Interviewer: The target is a Bola-like protein from an unclassified Coemansia: MSSLPDDIKLKAEAEFPGCQVFLDDISGGCGAMYRVTLVWDGFEGMNRLKKHQRVNAAFKAEIAKMHAFEQKTFTKAQYEEELAKTATNPEETQ

The starting binder is a nanobody, numbered sequentially along its chain: QVQLQESGGGLVQPGGSLRLSCAASGTGSNINNMGWYRQAPGKERELVASILSPDWIIYAESVEGRFTISRDNVKNTLYLQMNSLKPEDTAMYYCRDIIRDSWGQGTQVTVSS

Co-folded model of the target and the binder:
């Protein structure tokens, strides 16, 4: 039996060749809530709706097994900017 | 809950070297997607270097060629090797778990003669 993280990684490789995929279990251990971050230059030129639809289509079977699914999509340049932008919120310590 | 603890900061002369460490601990901790940030007095916190699984490493232009980010998965520890230090590298340095958005409390690096 394959796990949801493994299935997502396999489908990401097939549907988004050359992407970076990051998975975060946001359930606190319940096991059915994931955030998927995809970094893929093939998103260049797609608006947010097209990216959302493309990702939902690719992971349709896996999303059906989840209580919650969050997605974040970036080109590599956008992700580098995103990493730099978080530097403007410096004091969220806990 | 993930906890991050930096160490290795200090006072060093220009041209010197320091190695920062960031030990990760707590339930679910890992060092797969980590970064080093710094904040100089009067400035915003900025990205210095990040390492994202499996092998994507990003450096700020100002430190490229002088700083090296690395990690030790056995010790669950992130490192920043800083060579050829300059006064403008003076800052509080923070490690961050990028996916979980967790930060350490920082270690001070001061470069002065």
């Amino acid at each position: 039996m394959s796990s949801l993280p493994d299935d997502i990684k396999l489908k990401a490789e097939a549907e988004f060749p050359g992407c970076q995929v990051f998975l975060d279990d946001i359930s606190g251990g319940c096991g059915a809530m994931y955030r998927v971050t995809l970094v893929w230059d093939g998103f260049e030129g797609m608006n947010r709706l097209k990216k959302h639809q493309r990702v939902n289509a690719a992971f349709k079977a896996e999303i059906a097994k989840m209580h919650a699914f969050e997605q974040k999509t970036f080109t590599k340049a956008q992700y580098e900017e995103e990493l730099a932008k978080t530097a403007t919120n410096p004091e969220e310590t806990q | 809950q993930v906890q991050l603890q930096e160490s290795g900061g200090g006072l060093v002369q220009p041209g010197g070297s320091l190695r920062l460490s960031c030990a990760a601990s707590g339930t679910g901790s890992n060092i797969n997607n980590m970064g080093w940030y710094r904040q100089a007095p009067g400035k915003e916190r900025e990205l210095v270097a990040s390492i994202l699984s499996p092998d994507w490493i990003i450096y700020a232009e100002s430190v490229e060629g002088r700083f090296t980010i690395s990690r030790d998965n056995v010790k669950n520890t992130l490192y920043l090797q800083m060579n050829s230090l300059k006064p403008e590298d003076t800052a509080m340095y923070y490690c961050r778990d990028i996916i979980r958005d967790s930060w350490g409390q920082g270690t001070q690096v001061t470069v002065s003669s």

Where do they meet?

Designer: The site spans the target's strand residues Gln20, Phe22, Leu23, Asp24 and Val39, and helical residues from Lys76 to Glu91, including Tyr79, Leu83 and Thr86. All structures and binding outcomes here are computational estimates, not measurements. Each variant is compared with the parent, the best design so far.

Interviewer: What happens when the binder's serine 53 goes to alanine and isoleucine 99 to methionine?

Designer: Predicted binding is weaker. In CDR2, Ser53 grazes the target's Gln20 and Phe22, while Ile99 in CDR3 rests against Phe22 and Asp24. The variant has no reliable pose to explain the loss.

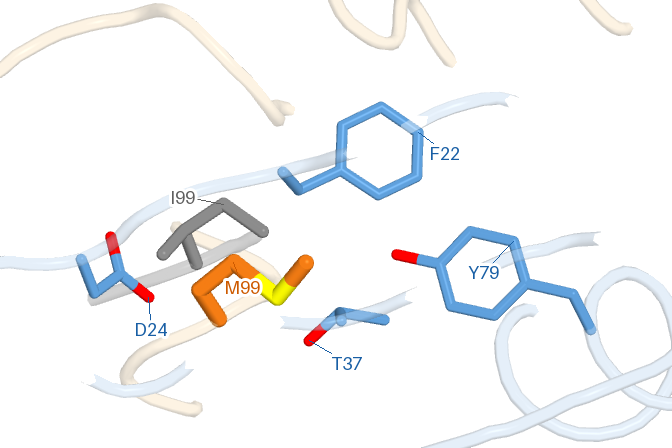
Isoleucine 99 to methionine near Phe22 and Asp24, with the old side chain gray, the new one orange and target residues blue. Only one of the repeated predictions is pictured each time, with dashes for its possible hydrogen bonds; the description keeps to bonds found in a majority of the models.

Interviewer: And arginine 100 to tyrosine?

Designer: It comes out behind in the prediction. Arg100, in CDR3, only brushes the target's Asp24. Losing a positive charge near that acid might matter, but the variant's placement is uncertain.

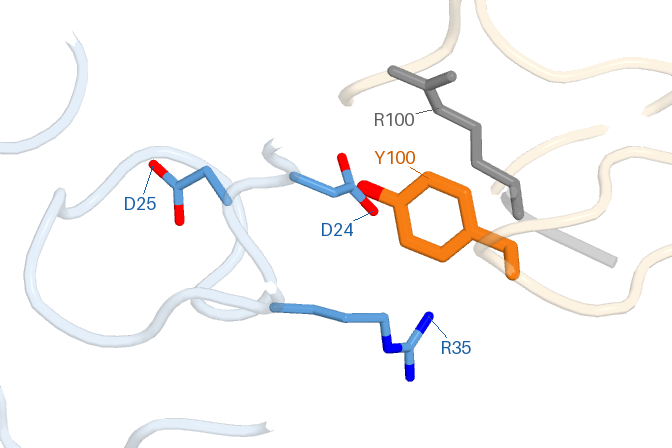
Arginine 100 to tyrosine, with the target's Asp24, Asp25 and Arg35.

Interviewer: What about isoleucine 98 to glutamine?

Designer: That is expected to enhance affinity greatly, and it becomes the parent. Both side chains lie against the target's Leu83, and the gains appear elsewhere. The binder's Asn33 hydrogen-bonds to Tyr79, its Ser53 backbone bonds to Gln20, and its Arg100 forms a salt bridge with Asp24, though framework Arg45 leaves Pro90. Glutamine, unbranched near the backbone and polar at its tip, may let CDR3 settle better.

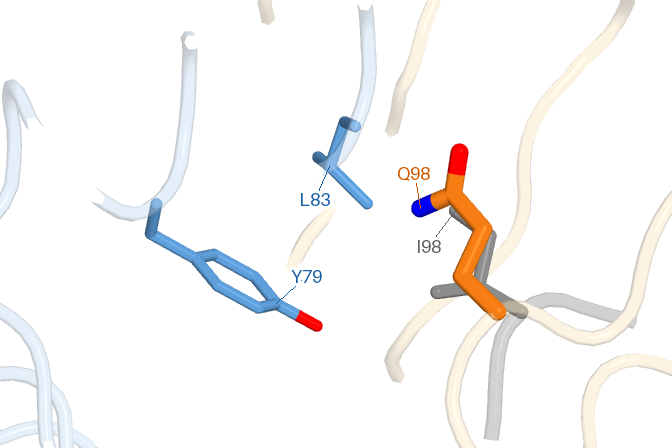
Isoleucine 98 to glutamine, with the target's Tyr79 and Leu83.

Interviewer: How does leucine 52 to asparagine fare?

Designer: The modelled interface deteriorates. Leu52, in CDR2, nestles against the target's Phe22, Tyr79 and Leu83. Asparagine keeps only Tyr79, and the binder's Ser53 loses its bond to Gln20. A polar amide probably suits this hydrophobic patch poorly.

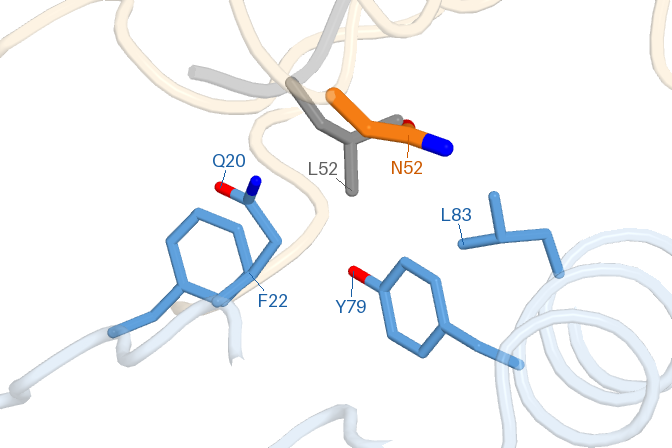
Leucine 52 to asparagine, with the target's Phe22, Tyr79 and Leu83.

Interviewer: Suppose glutamine 98 goes to isoleucine and isoleucine 99 to phenylalanine.

Designer: Predicted binding is much weaker. The parent's residues touch the target's Leu83, Phe22, Asp24 and Thr37, but the variant has no dependable pose. It undoes the earlier gain at 98, so phenylalanine cannot be judged separately.

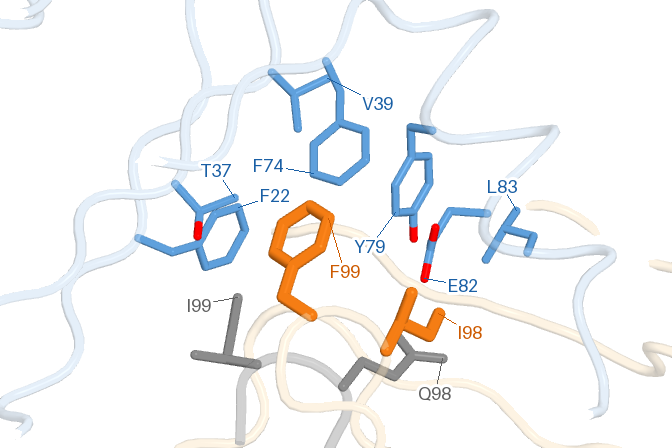
Glutamine 98 to isoleucine and isoleucine 99 to phenylalanine, near the target's Phe22, Thr37 and Leu83.

Interviewer: And serine 50 to aspartate?

Designer: It is expected to reduce affinity sharply. Ser50, in CDR2, scarcely reaches the target's Leu83, whereas aspartate presses against it, probably at the cost of shielding a charge from water. The binder's Arg45 regains Pro90, but its Ser53 loses the bond to Gln20.

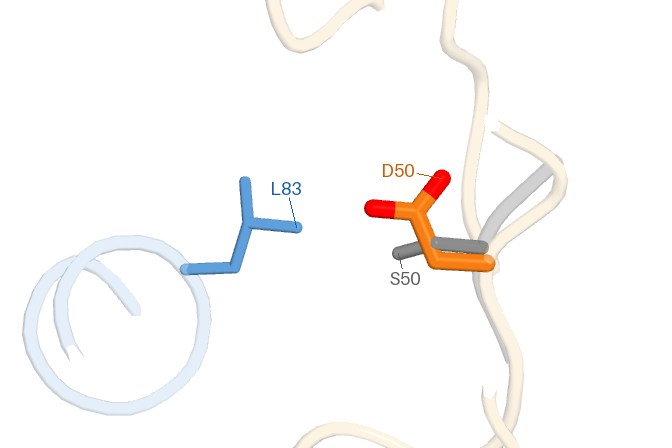
Serine 50 to aspartate, beside the target's Leu83.

Interviewer: What about asparagine 33 to isoleucine with arginine 100 to lysine?

Designer: The pair comes out behind in the prediction. Lysine preserves the salt bridge to the target's Asp24. Isoleucine, in CDR1, touches Phe22 and Tyr79 but cannot make asparagine's hydrogen bond to the tyrosine, and the Ser53 bond to Gln20 also goes. I suspect position 33, though it is not isolated here.

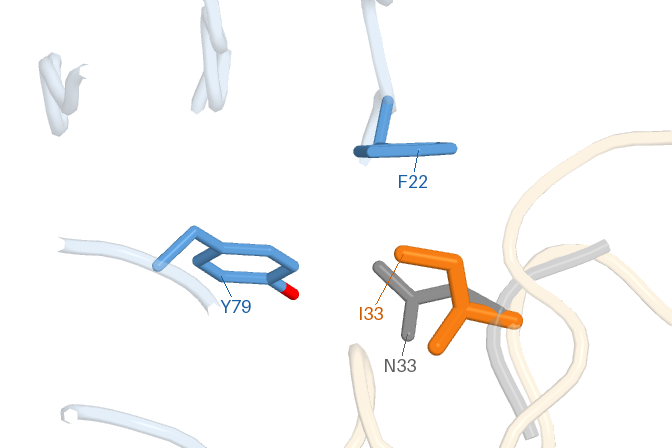
Asparagine 33 to isoleucine, with the target's Phe22 and Tyr79.

Interviewer: And asparagine 33 to glutamine alone?

Designer: The modelled interface deteriorates badly. Glutamine still touches the target's Phe22 but drops the bond to Tyr79. The binder also loses Leu52's contact with Phe22, Ser53's bond to Gln20 and Arg100's salt bridge. The amide's reach seems critical, since an extra methylene disturbs contacts on neighboring loops.

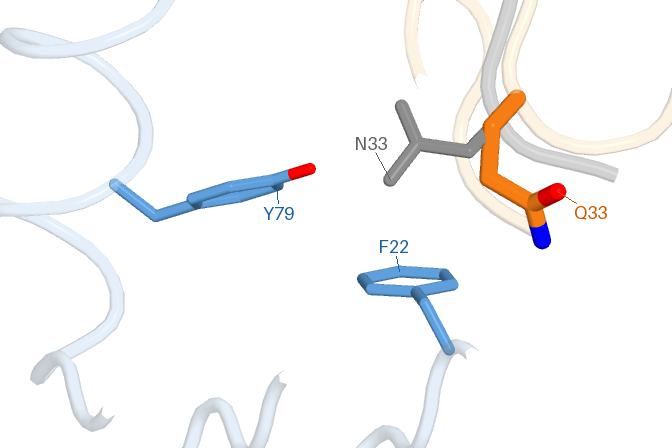
Asparagine 33 to glutamine, with the target's Phe22 and Tyr79.

Interviewer: How about leucine 52 to isoleucine with isoleucine 99 to threonine?

Designer: Predicted binding is stronger, and both changes carry forward. Ile52 keeps the target's Phe22 and Tyr79 but not Leu83. Thr99 keeps Phe22 while releasing Asp24 and Thr37. The contacts do not explain the gain, though a smaller, polar residue may sit more comfortably near Asp24.

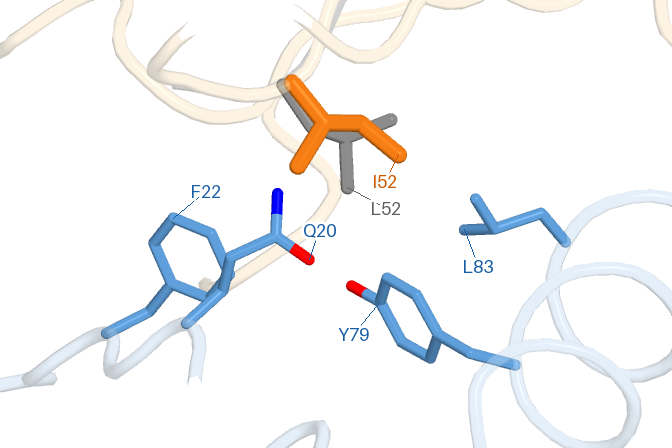
Leucine 52 to isoleucine, with the target's Phe22, Tyr79 and Leu83.

Interviewer: What if isoleucine 52 goes to leucine and glutamine 98 to isoleucine?

Designer: That falls far behind in the prediction. The parent's contacts from these positions to the target's Phe22, Tyr79 and Leu83 give way to an uncertain pose. Leucine was tolerated alongside Gln98 earlier, so I suspect the loss of glutamine.

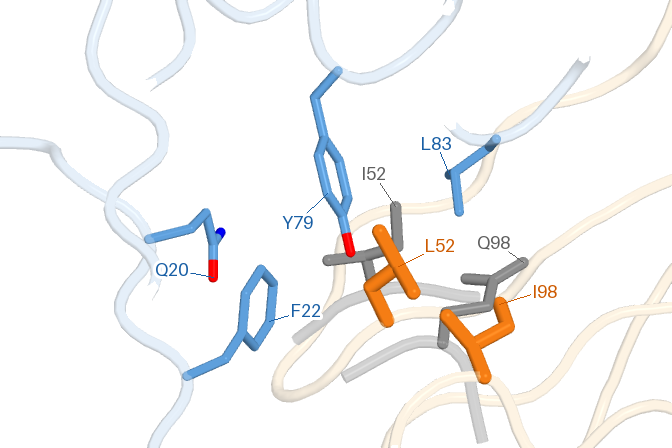
Isoleucine 52 to leucine and glutamine 98 to isoleucine, near the target's Phe22, Tyr79 and Leu83.

Interviewer: And threonine 99 to arginine with arginine 100 to isoleucine?

Designer: This is expected to reduce affinity. Arg99 retains the target's Phe22 and takes over the salt bridge to Asp24, which Ile100 merely skims. The binder's Arg96 even gains a hydrogen bond to the Leu83 backbone, so the contacts leave the decline unexplained.

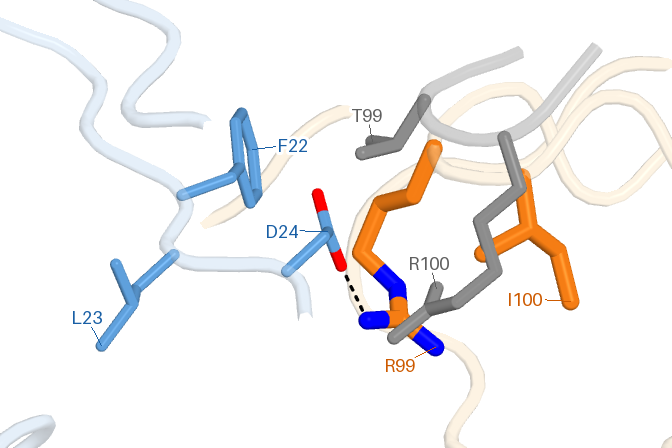
Threonine 99 to arginine and arginine 100 to isoleucine, near the target's Phe22 and Asp24.

Interviewer: What about threonine 27 to phenylalanine with serine 50 to asparagine?

Designer: Predicted binding is about the same, so the parent stays. Position 27, in CDR1, makes no stable contact either way. Asn50 leans on the target's Leu83, and the binder's Thr99 picks up Asp24. Asparagine's apparent tolerance suggests that aspartate's problem was its charge.

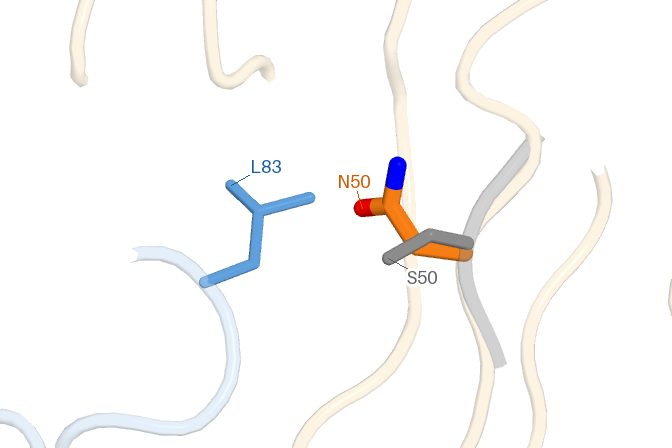
Serine 50 to asparagine, beside the target's Leu83.

Interviewer: Now tryptophan 56 to asparagine with glutamine 98 to leucine?

Designer: The modelled interface deteriorates severely, and the binder docks differently. Trp56, in CDR2, covers the target's Gln20, Val39, Lys76, Tyr79 and Glu80, and hydrogen-bonds to Glu80. Asparagine hardly reaches Lys76. Leu98 ends up against Pro17 and Trp40, its backbone bonded to Arg54. Losing the broad indole ring plausibly removes an anchor, but either change could contribute.

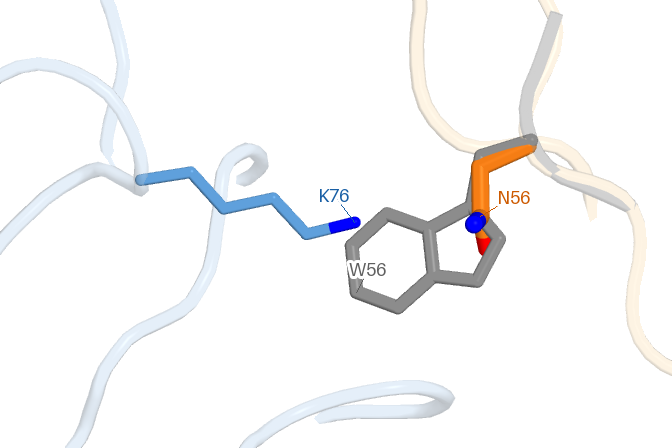
Tryptophan 56 to asparagine near the target's Lys76, with the old binder laid onto the new pose.

Interviewer: And serine 53 to aspartate with arginine 100 to serine?

Designer: The prediction is essentially level, and neither is kept. Position 53 still bonds to the target's Gln20 through its backbone, which needs no particular side chain. Ser100 gives up the salt bridge to Asp24, while Thr99 gains contact there. That bridge looks dispensable in this combination.

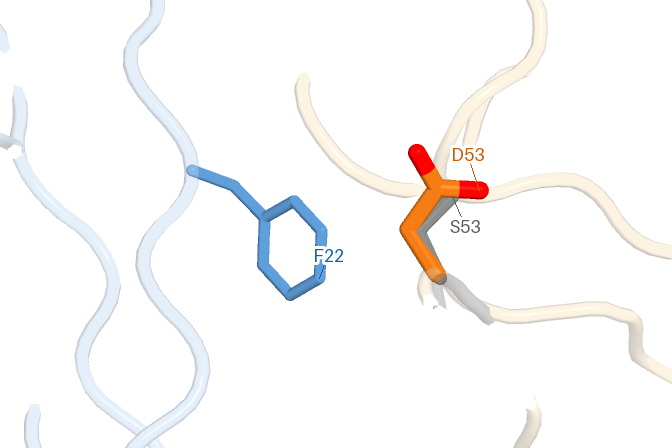
Serine 53 to aspartate, near the target's Phe22.

Interviewer: What about asparagine 32 to aspartate with serine 50 to tyrosine?

Designer: This comes out ahead in the prediction and becomes the parent. Position 32, in CDR1, loses its faint touch on the target's Phe22, while Tyr50 lies against Leu83, which serine hardly reached. The binder's Gln98 gains a hydrogen bond to Thr86 and framework Trp103 meets that same residue, although Trp56 leaves Tyr79. An aromatic ring plausibly covers leucine well, but the changes share the credit.

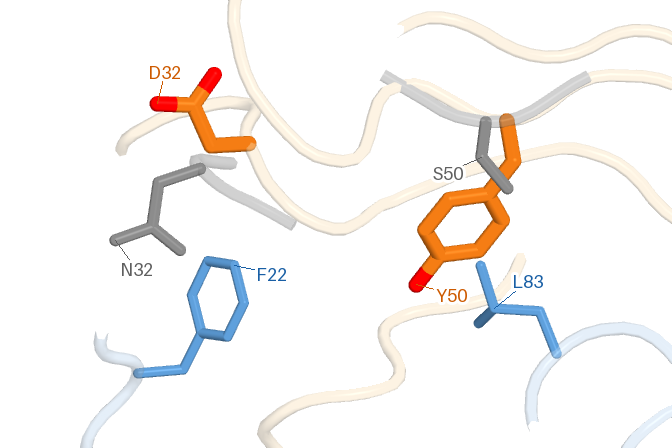
Serine 50 to tyrosine and asparagine 32 to aspartate, with the target's Phe22 and Leu83.

Interviewer: And glutamine 98 to valine with arginine 100 to asparagine?

Designer: Predicted binding is far weaker, and the pose shifts. Valine keeps the target's Leu83 but cannot hydrogen-bond to Thr86. Position 100 makes only glancing contact before and after. The binder's Trp56 regains Tyr79, but its Tyr37 comes off Ala87 and its Ile52 off Phe22. Losing glutamine is again the likelier cause.

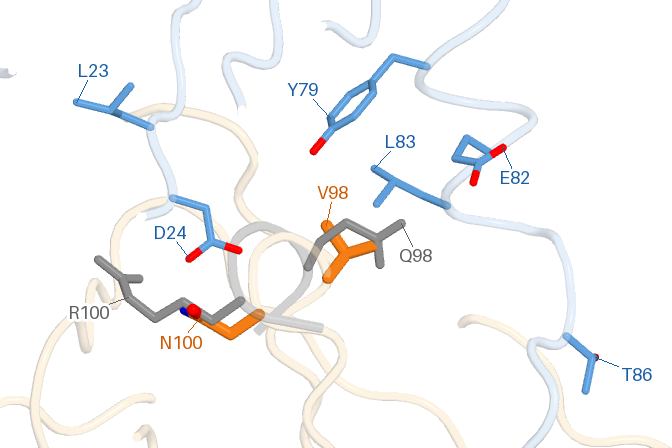
Glutamine 98 to valine and arginine 100 to asparagine, with the target's Asp24, Leu83 and Thr86.

Interviewer: Which design is best overall?

Designer: The one carrying Asp32, Tyr50, Ile52, Gln98 and Thr99: QVQLQESGGGLVQPGGSLRLSCAASGTGSNIDNMGWYRQAPGKERELVAYIISPDWIIYAESVEGRFTISRDNVKNTLYLQMNSLKPEDTAMYYCRDQTRDSWGQGTQVTVSS

Its modelled interface is confident, and its predicted binding is far stronger than the starting design's.

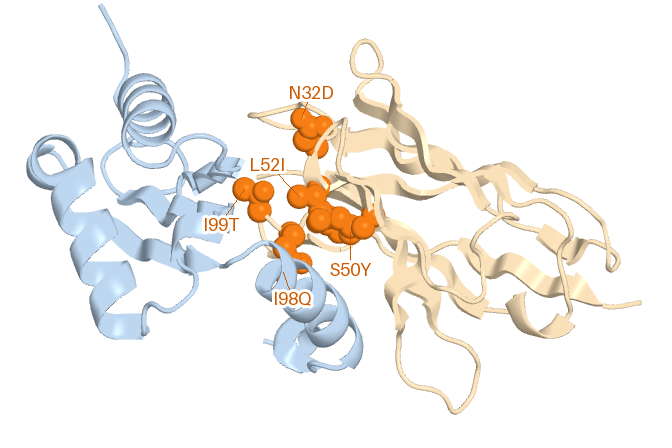
The final complex, target pale blue and binder pale orange, with side chains that differ from the start as orange spheres.

Interviewer: What does this target want from a binder?

Designer: The predictions favor covering its Phe22, Tyr79 and Leu83 with hydrophobic Ile52 and aromatic Tyr50, bordered by well-placed polar groups. On the binder, that means short Asn33 bonding to Tyr79, Gln98 lying on Leu83 and bonding to Thr86, and small Thr99 beside Phe22 and Asp24. Broad Trp56 spans strand and helix, while framework Tyr37 and Arg45 hold Ala87.

They disfavor a negative charge at 50, a polar amide at 52, a longer amide at 33 and aliphatic residues at 98. Shrinking Trp56 also looks risky, and a salt bridge to Asp24 does not by itself ensure stronger predicted binding.